The binder in this run covered a mostly helical surface on a TetR family transcriptional regulator from Eubacteriales. That surface is rich in acidic side chains and glutamines, with a few basic and hydrophobic residues among them. The starting design, an 88-residue minibinder, lay against it mainly through its first helix and nearby loops. All structures and binding effects described here were computed, and none was measured in a laboratory.

Target sequence: MARLTQQAMAASLKKLLAQKSLDKITVKEIADDCGVKRQTFYYHFQDIYDLLEWTFIQEGEQFIDRERICDTWQDVYLEVLLYIEKNKDFTLNAYNSEGRQHLEHYLQQIVRDLIAQFLEGMEGSEKILLEDKSFICDFYKFGLVGILLEWIGRGMKEDPEVIAGRLNKLLKRHIEKDFQILESH

Starting design: MSKEELRRRGAKAFRYLAEKAVVRFELDNLRRATEEEARRLMEEAYERMKDSGYLNAKEYFPDLPPEERDRFFENLIEELLREKFGER

Here is the predicted structure of the unmutated complex.
């Protein structure tokens, strides 16, 4: 019951964000769109930014165990690009509004977790200093998120497959190699 | 999809979520989590899973009452802790 209401509000927010800036969307619009009272919205969320963050979390969870787990961080990164392209208007309206900070923060968390999980699964991971793992995660996070945000900011003109292909060529085995160099014997 | 397959997916999804929480904690604090800290992080991850998102525990275990779902994930947390802190 409560989850269906939250999902309906997130779907309403996605629909409205595909049409206009977050700054123009009201709690009343979302409640009316869902056929509920404004009080029902505030029962679940403090404000529209709280709902936006909940919506990003929901969208991000789809990259976890969907019958086949992607074997590489590159595959997951491409899926993120493809999903963003599929939801272009929603993403651009969040990016071009006061919601940008929430989008950027969420993308950084996804990408950092992606790299961290990849490193944790590698043989010899327990031998690497946590400071070095953190540094590697942050280094690749800033590069990968920077490319992603630049692509969004320019209107997503480049094909996700082309972006992912360049990254694959440029970074092929570099994360593994950096990890192996830091591995203690 | 069978109930057995749903449970397998739920356990696998939770494992990923629990491991992510611990790894993030350790990288943020630049030290290993203690067993008690890891347990707390995994329990917090389960509480979030109960009420939100794609990884909603009820949807993976539609045939179990709430307290039995809780017990299943409590046992899974104990299993994960043994893997991380147990004897090699």

## Round 1: A13G and K58E

The A13G and K58E variant was predicted to bind neither better nor worse than the starting design, which stayed in place. The binder's A13, in the first helix, had only grazed target I64, and glycine gave up that touch. Loop position 58 made no lasting contact with either charge, so little was at stake.

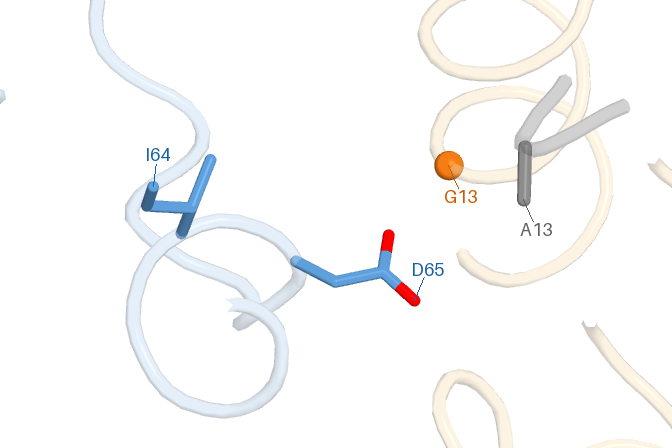
A13G near target I64 and D65, with the old side chain in gray, the new one in orange and target residues in blue. These views use one predicted model apiece and draw its polar contacts as dashes; a bond that most other predictions lack is treated as absent in the text.

## Round 2: L27V and N56K

L27V with N56K was expected to weaken the complex greatly, and both were dropped. The binder's L27, in the first helix, had rested against target A116 and K133, while loop residue N56 brushed target R3. The variant could not be placed reliably on the target. The shorter valine may have left a gap, or lysine may have repelled the arginine.

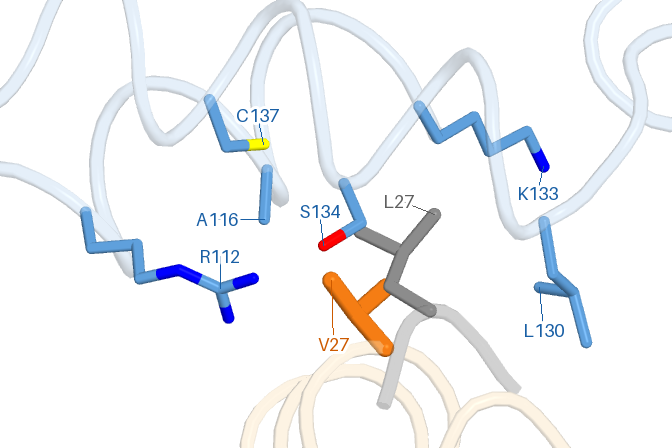
L27V among target R112, A116, L130, K133, S134 and C137.

## Round 3: K20I and R88Y

Swapped into the starting design, K20I and R88Y did not alter predicted binding and were not kept. In the first helix, K20 had leaned on target D113, and isoleucine reached both D113 and Q117. The binder's last residue stayed clear of the target either way. A positive charge at position 20 therefore seemed dispensable, despite the acidic neighbor.

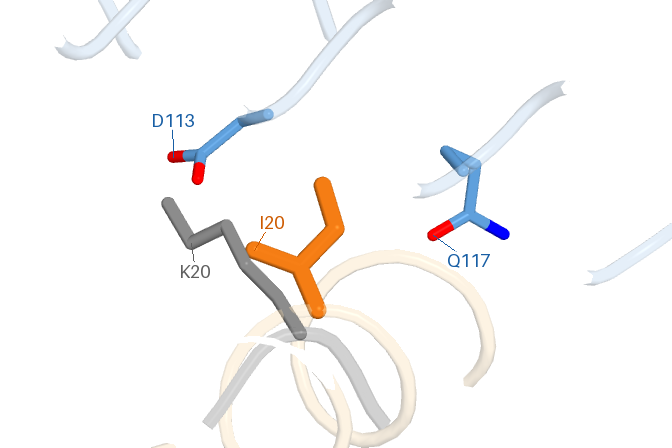
K20I beside target D113 and Q117.

## Round 4: R32F

The R32F variant looked no better or worse in the model, so the starting design remained. The binder's loop residue R32 had lain against target L130, close to the like charge of target K133. Phenylalanine kept the leucine contact and removed that charge, but the apparent relief brought no clear gain.

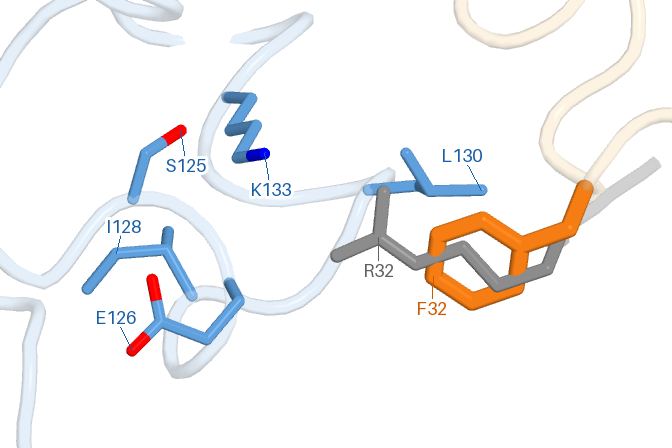
R32F near target E126, I128, L130 and K133.

## Round 5: A13E and E26S

A13E with E26S was expected to weaken the complex severely, and the pair was discarded. Both first-helix residues had made only glancing contacts, A13 with target I64 and E26 with target L130, yet the variant had no dependable binding pose. A glutamate at 13 may have been crowded and repelled near target E61 and D65, though E26S could also have been responsible.

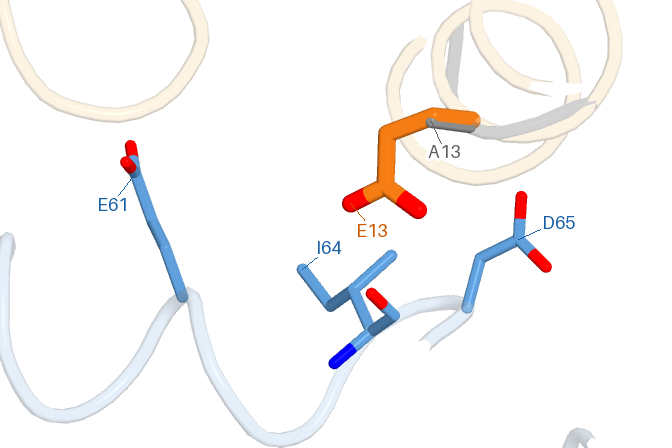
A13E near target E61, I64 and D65, with the variant laid onto the earlier design's pose.

## Round 6: R32Y and G53P

Swapped into the starting design, R32Y and G53P boosted predicted binding, and this became the best design so far. Tyrosine kept the contact with target L130 without putting a positive charge beside K133. In another binder loop, G53 had skimmed target Q58 and E61, whereas proline settled against Q58 and may have stiffened the backbone. The neutral result for R32F suggested that losing the charge was not enough, but neither edit was tested alone.

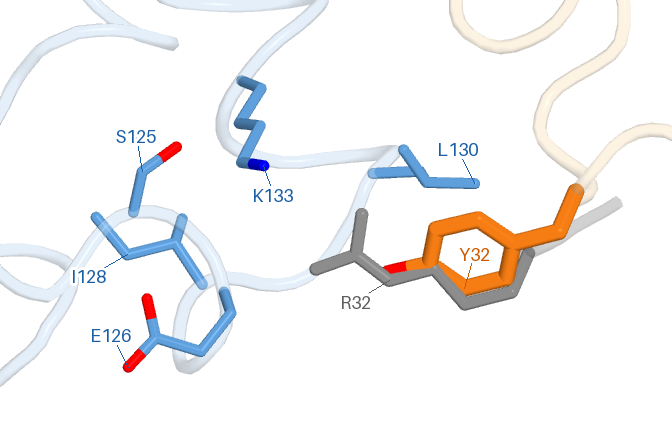
R32Y near target E126, I128, L130 and K133.

## Round 7: V23K and L55H

The V23K and L55H variant looked like a worse binder in the prediction and was set aside. The first helix's V23 had sat against target E120. Lysine added a salt bridge there, but also came near target K133. In the loop, histidine kept L55's contacts with target E61 and I64 and added a hydrogen bond to the E61 backbone. Charge repulsion, or the cost of shielding polar groups from water, may have outweighed the new bonds.

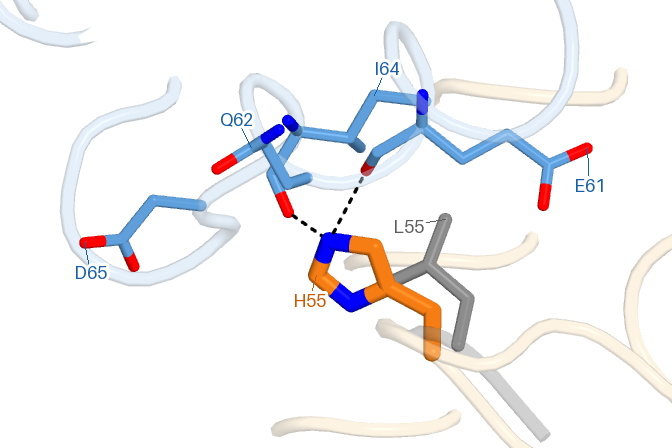
L55H beside target E61, Q62, I64 and D65.

## Round 8: K20Q and A21L

K20Q with A21L was expected to strengthen the complex, and both first-helix edits were carried forward. Like the lysine, Q20 lay against target D113 and Q117, but its amide also hydrogen-bonded to Q117. Position 21 had no stable target contact before or after, though leucine might have supported the binder's fold. The binder's R9 and Y60 also gained contacts with target D65. The credit could not be divided between the edits.

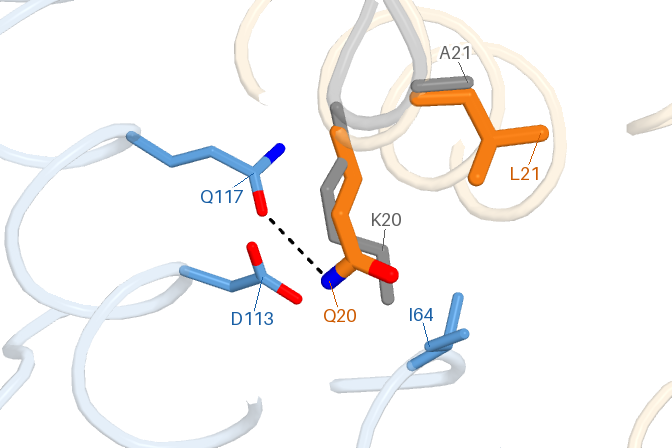
K20Q and A21L with target I64, D113 and Q117.

## Round 9: L17I

Swapped into the best design so far, L17I impaired predicted binding and was rejected. Both side chains met target I64 from the first helix, but the binder's Y54 lost its contact with target E59. Isoleucine branches closer to the backbone and suits helices less well, so it may have shifted the fit around this hydrophobic spot.

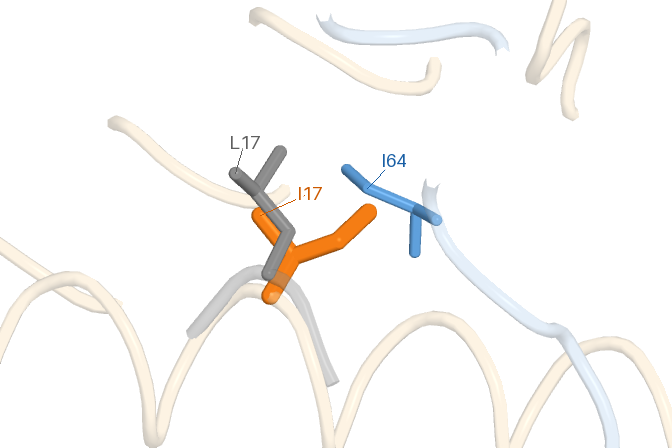
L17I against target I64.

## Round 10: Y16N and P53N

The Y16N and P53N variant was modelled as binding about as well as the best design so far, and was not adopted. In the first helix, Y16 had spread across target I64, R66 and Q117. Asparagine lost that packing but kept a backbone hydrogen bond with Q117 and made one to the I64 backbone. Loop residue N53 left target Q58 and just reached Q7, and the binder's Q20 lost its bond to Q117. A new salt bridge from binder K12 to target E67 may have helped compensate.

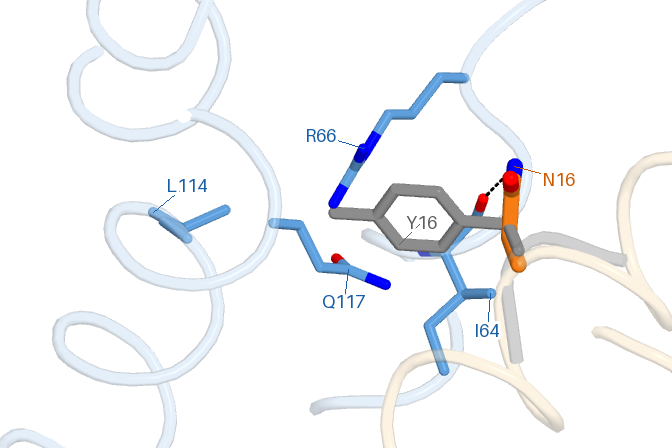
Y16N among target I64, R66, L114 and Q117.

## Round 11: R9H and R24H

R9H with R24H was expected to weaken the complex sharply, and neither was kept. These first-helix arginines had formed salt bridges, R9 with target D65 and R24 with target D113, while also touching target E67 and Q109, respectively. H9 lost contact with the target, and H24 made only a hydrogen bond to D113. Hydrogen bonds from binder Y16 and Q20 to target Q117 vanished too. Histidine, shorter and mostly uncharged, probably could not replace arginine against these acidic groups.

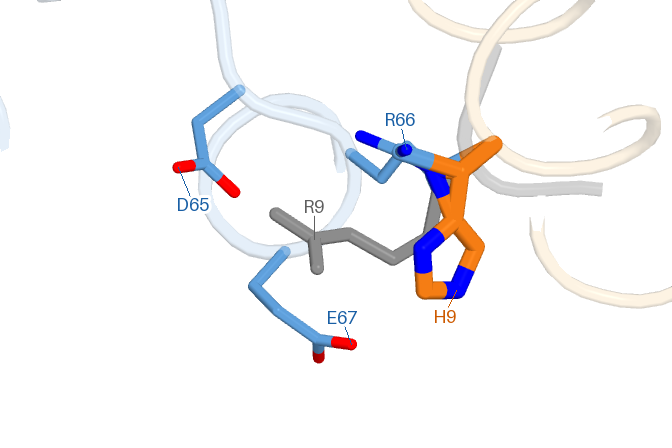
R9H near target D65, R66 and E67.

## Round 12: A11I

Swapped into the best design so far, A11I improved predicted binding and was carried forward. Neither alanine nor isoleucine at this first-helix position had a persistent contact with the target, so the interface did not explain the gain. The larger side chain may have improved packing within the binder.

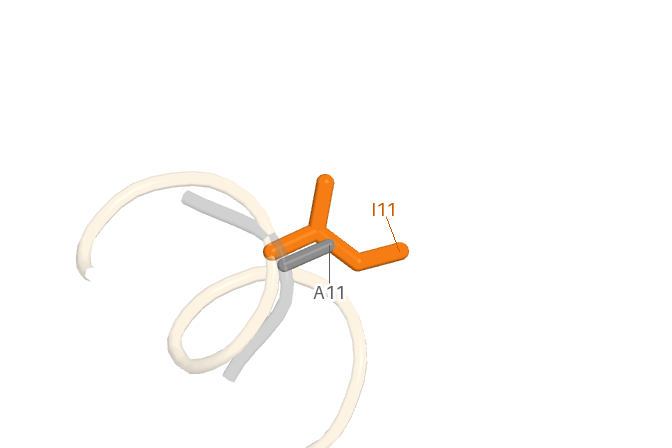
A11I, with no target residue close enough to be drawn.

## Round 13: N75E

The N75E variant looked unchanged in predicted binding and was left behind. This position in the binder's third helix was off the interface before and after, which probably explains why the added charge mattered so little.

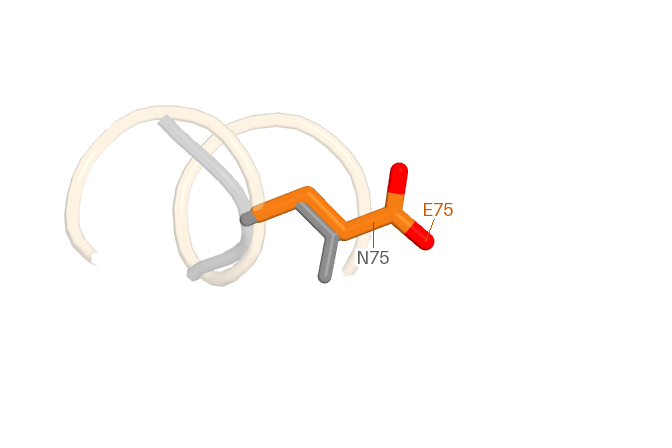
N75E, with no target residue within drawing range.

## Round 14: R9Y and D51E

R9Y with D51E was expected to weaken the complex, and the pair was dropped. Tyrosine traded R9's salt bridge with target D65 for contact with target R66, and the binder's A13 and Y60 also lost hold of D65. In the second helix, E51 preserved D51's salt bridge to target R3 and backbone hydrogen bond with Q7. That made R9Y the likelier cause, although it was not isolated.

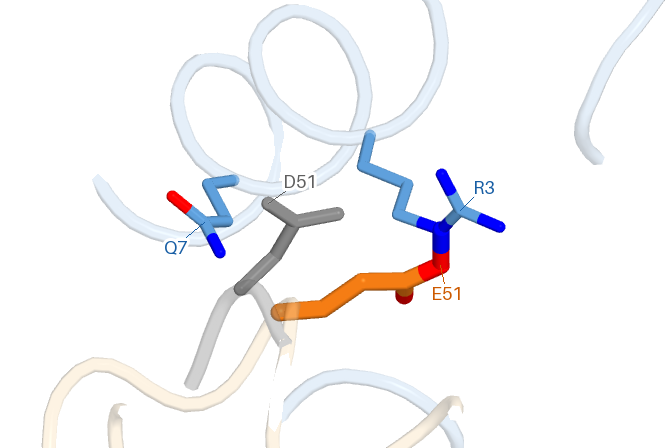
D51E beside target R3 and Q7.

## Round 15: E19R and E26K

Swapped into the best design so far, E19R and E26K reduced predicted binding and were not retained. In the first helix, E19 had hydrogen-bonded to target Q117, and arginine added a bond to its backbone and contact with E120. Where E26 had just grazed target L130, lysine lay against it and formed a salt bridge with E120, but approached target K133. The binder's Y16 and Q20 lost hydrogen bonds to Q117, so the new contacts may have displaced better ones.

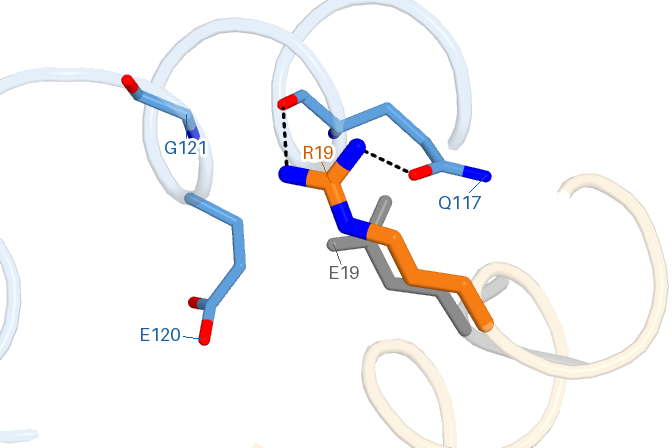
E19R near target Q117, E120 and G121.

## Round 16: P65S

The P65S variant was computed to be neither a better nor a worse binder, and proline stayed. Neither residue engaged the target from this binder loop, and any added flexibility seemed harmless.

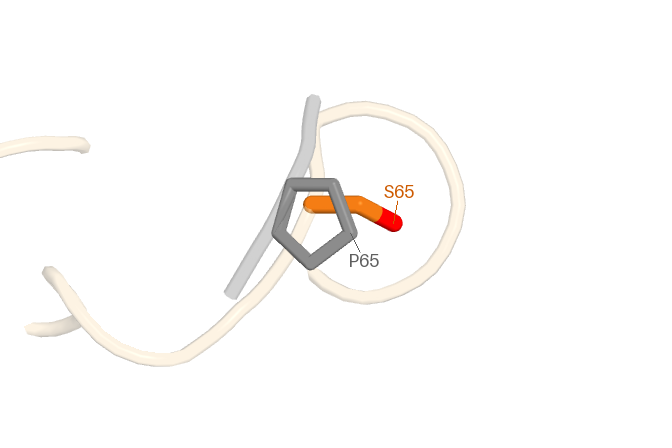
P65S, with no target residue near enough to show.

## Round 17: R40E

R40E was expected to leave the complex essentially unchanged and was not adopted. This second-helix position lay outside the interface with either charge. The binder's R9 picked up a contact with target E67, without evident benefit.

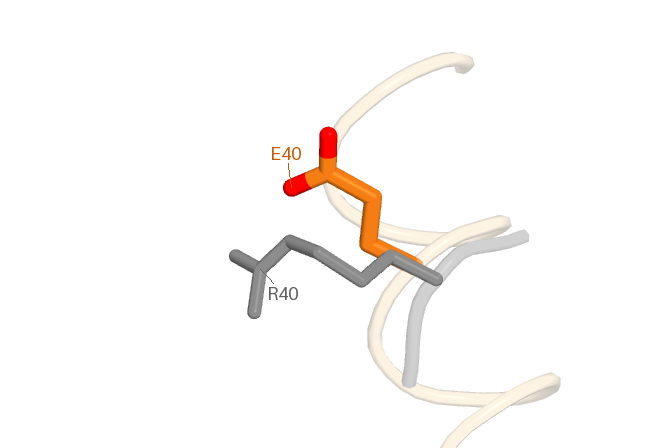
R40E, with no target residue close enough to appear.

## The final design and what the target favors

The best design overall came from round 12 and carried A11I, K20Q, A21L, R32Y and G53P. It was predicted to bind far better than the start, with a confidently modelled interface.

Final design: MSKEELRRRGIKAFRYLAEQLVVRFELDNLRYATEEEARRLMEEAYERMKDSPYLNAKEYFPDLPPEERDRFFENLIEELLREKFGER

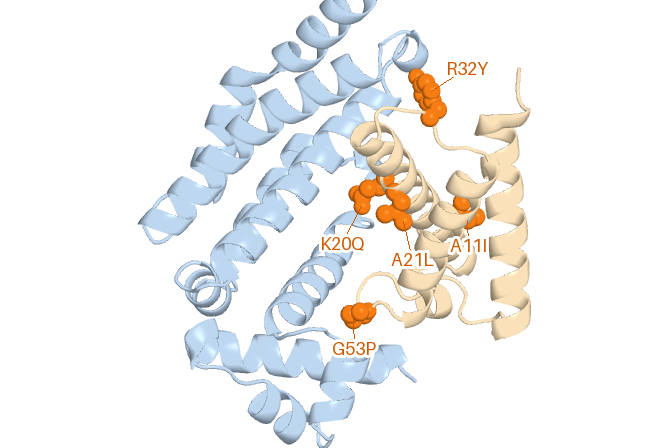
The whole final complex, with the target in pale blue, the binder in pale orange and side chains that differ from the start as orange spheres.

The predictions favored a first helix anchored by long, positive side chains, with binder R9 pairing with target D65 and R24 with D113. Binder D28 and D51 supplied the opposite charge for target R112 and R3. Binder Y16, E19 and Q20 formed hydrogen bonds around target Q117, although there was some latitude at 16 and 20.

Elsewhere, the models favored uncharged packing: leucine at binder position 17 against target I64, a small residue at 13, V23 against target E120, L27 against K133 and S134, and L30 and Y32 against L130. The binder's P53, Y54 and L55 covered the target from Q58 to D65. Larger hydrophobic residues at binder positions 11 and 21 accompanied predicted gains without any direct contact.

The predictions argued against isoleucine at binder position 17. Less certainly, since these edits came in pairs, they argued against replacing the anchoring arginines, shortening L27, putting an acid at 13, or placing lysine at 23 or 26 near target K133. An extra salt bridge or hydrogen bond was no guarantee of better predicted binding on this surface.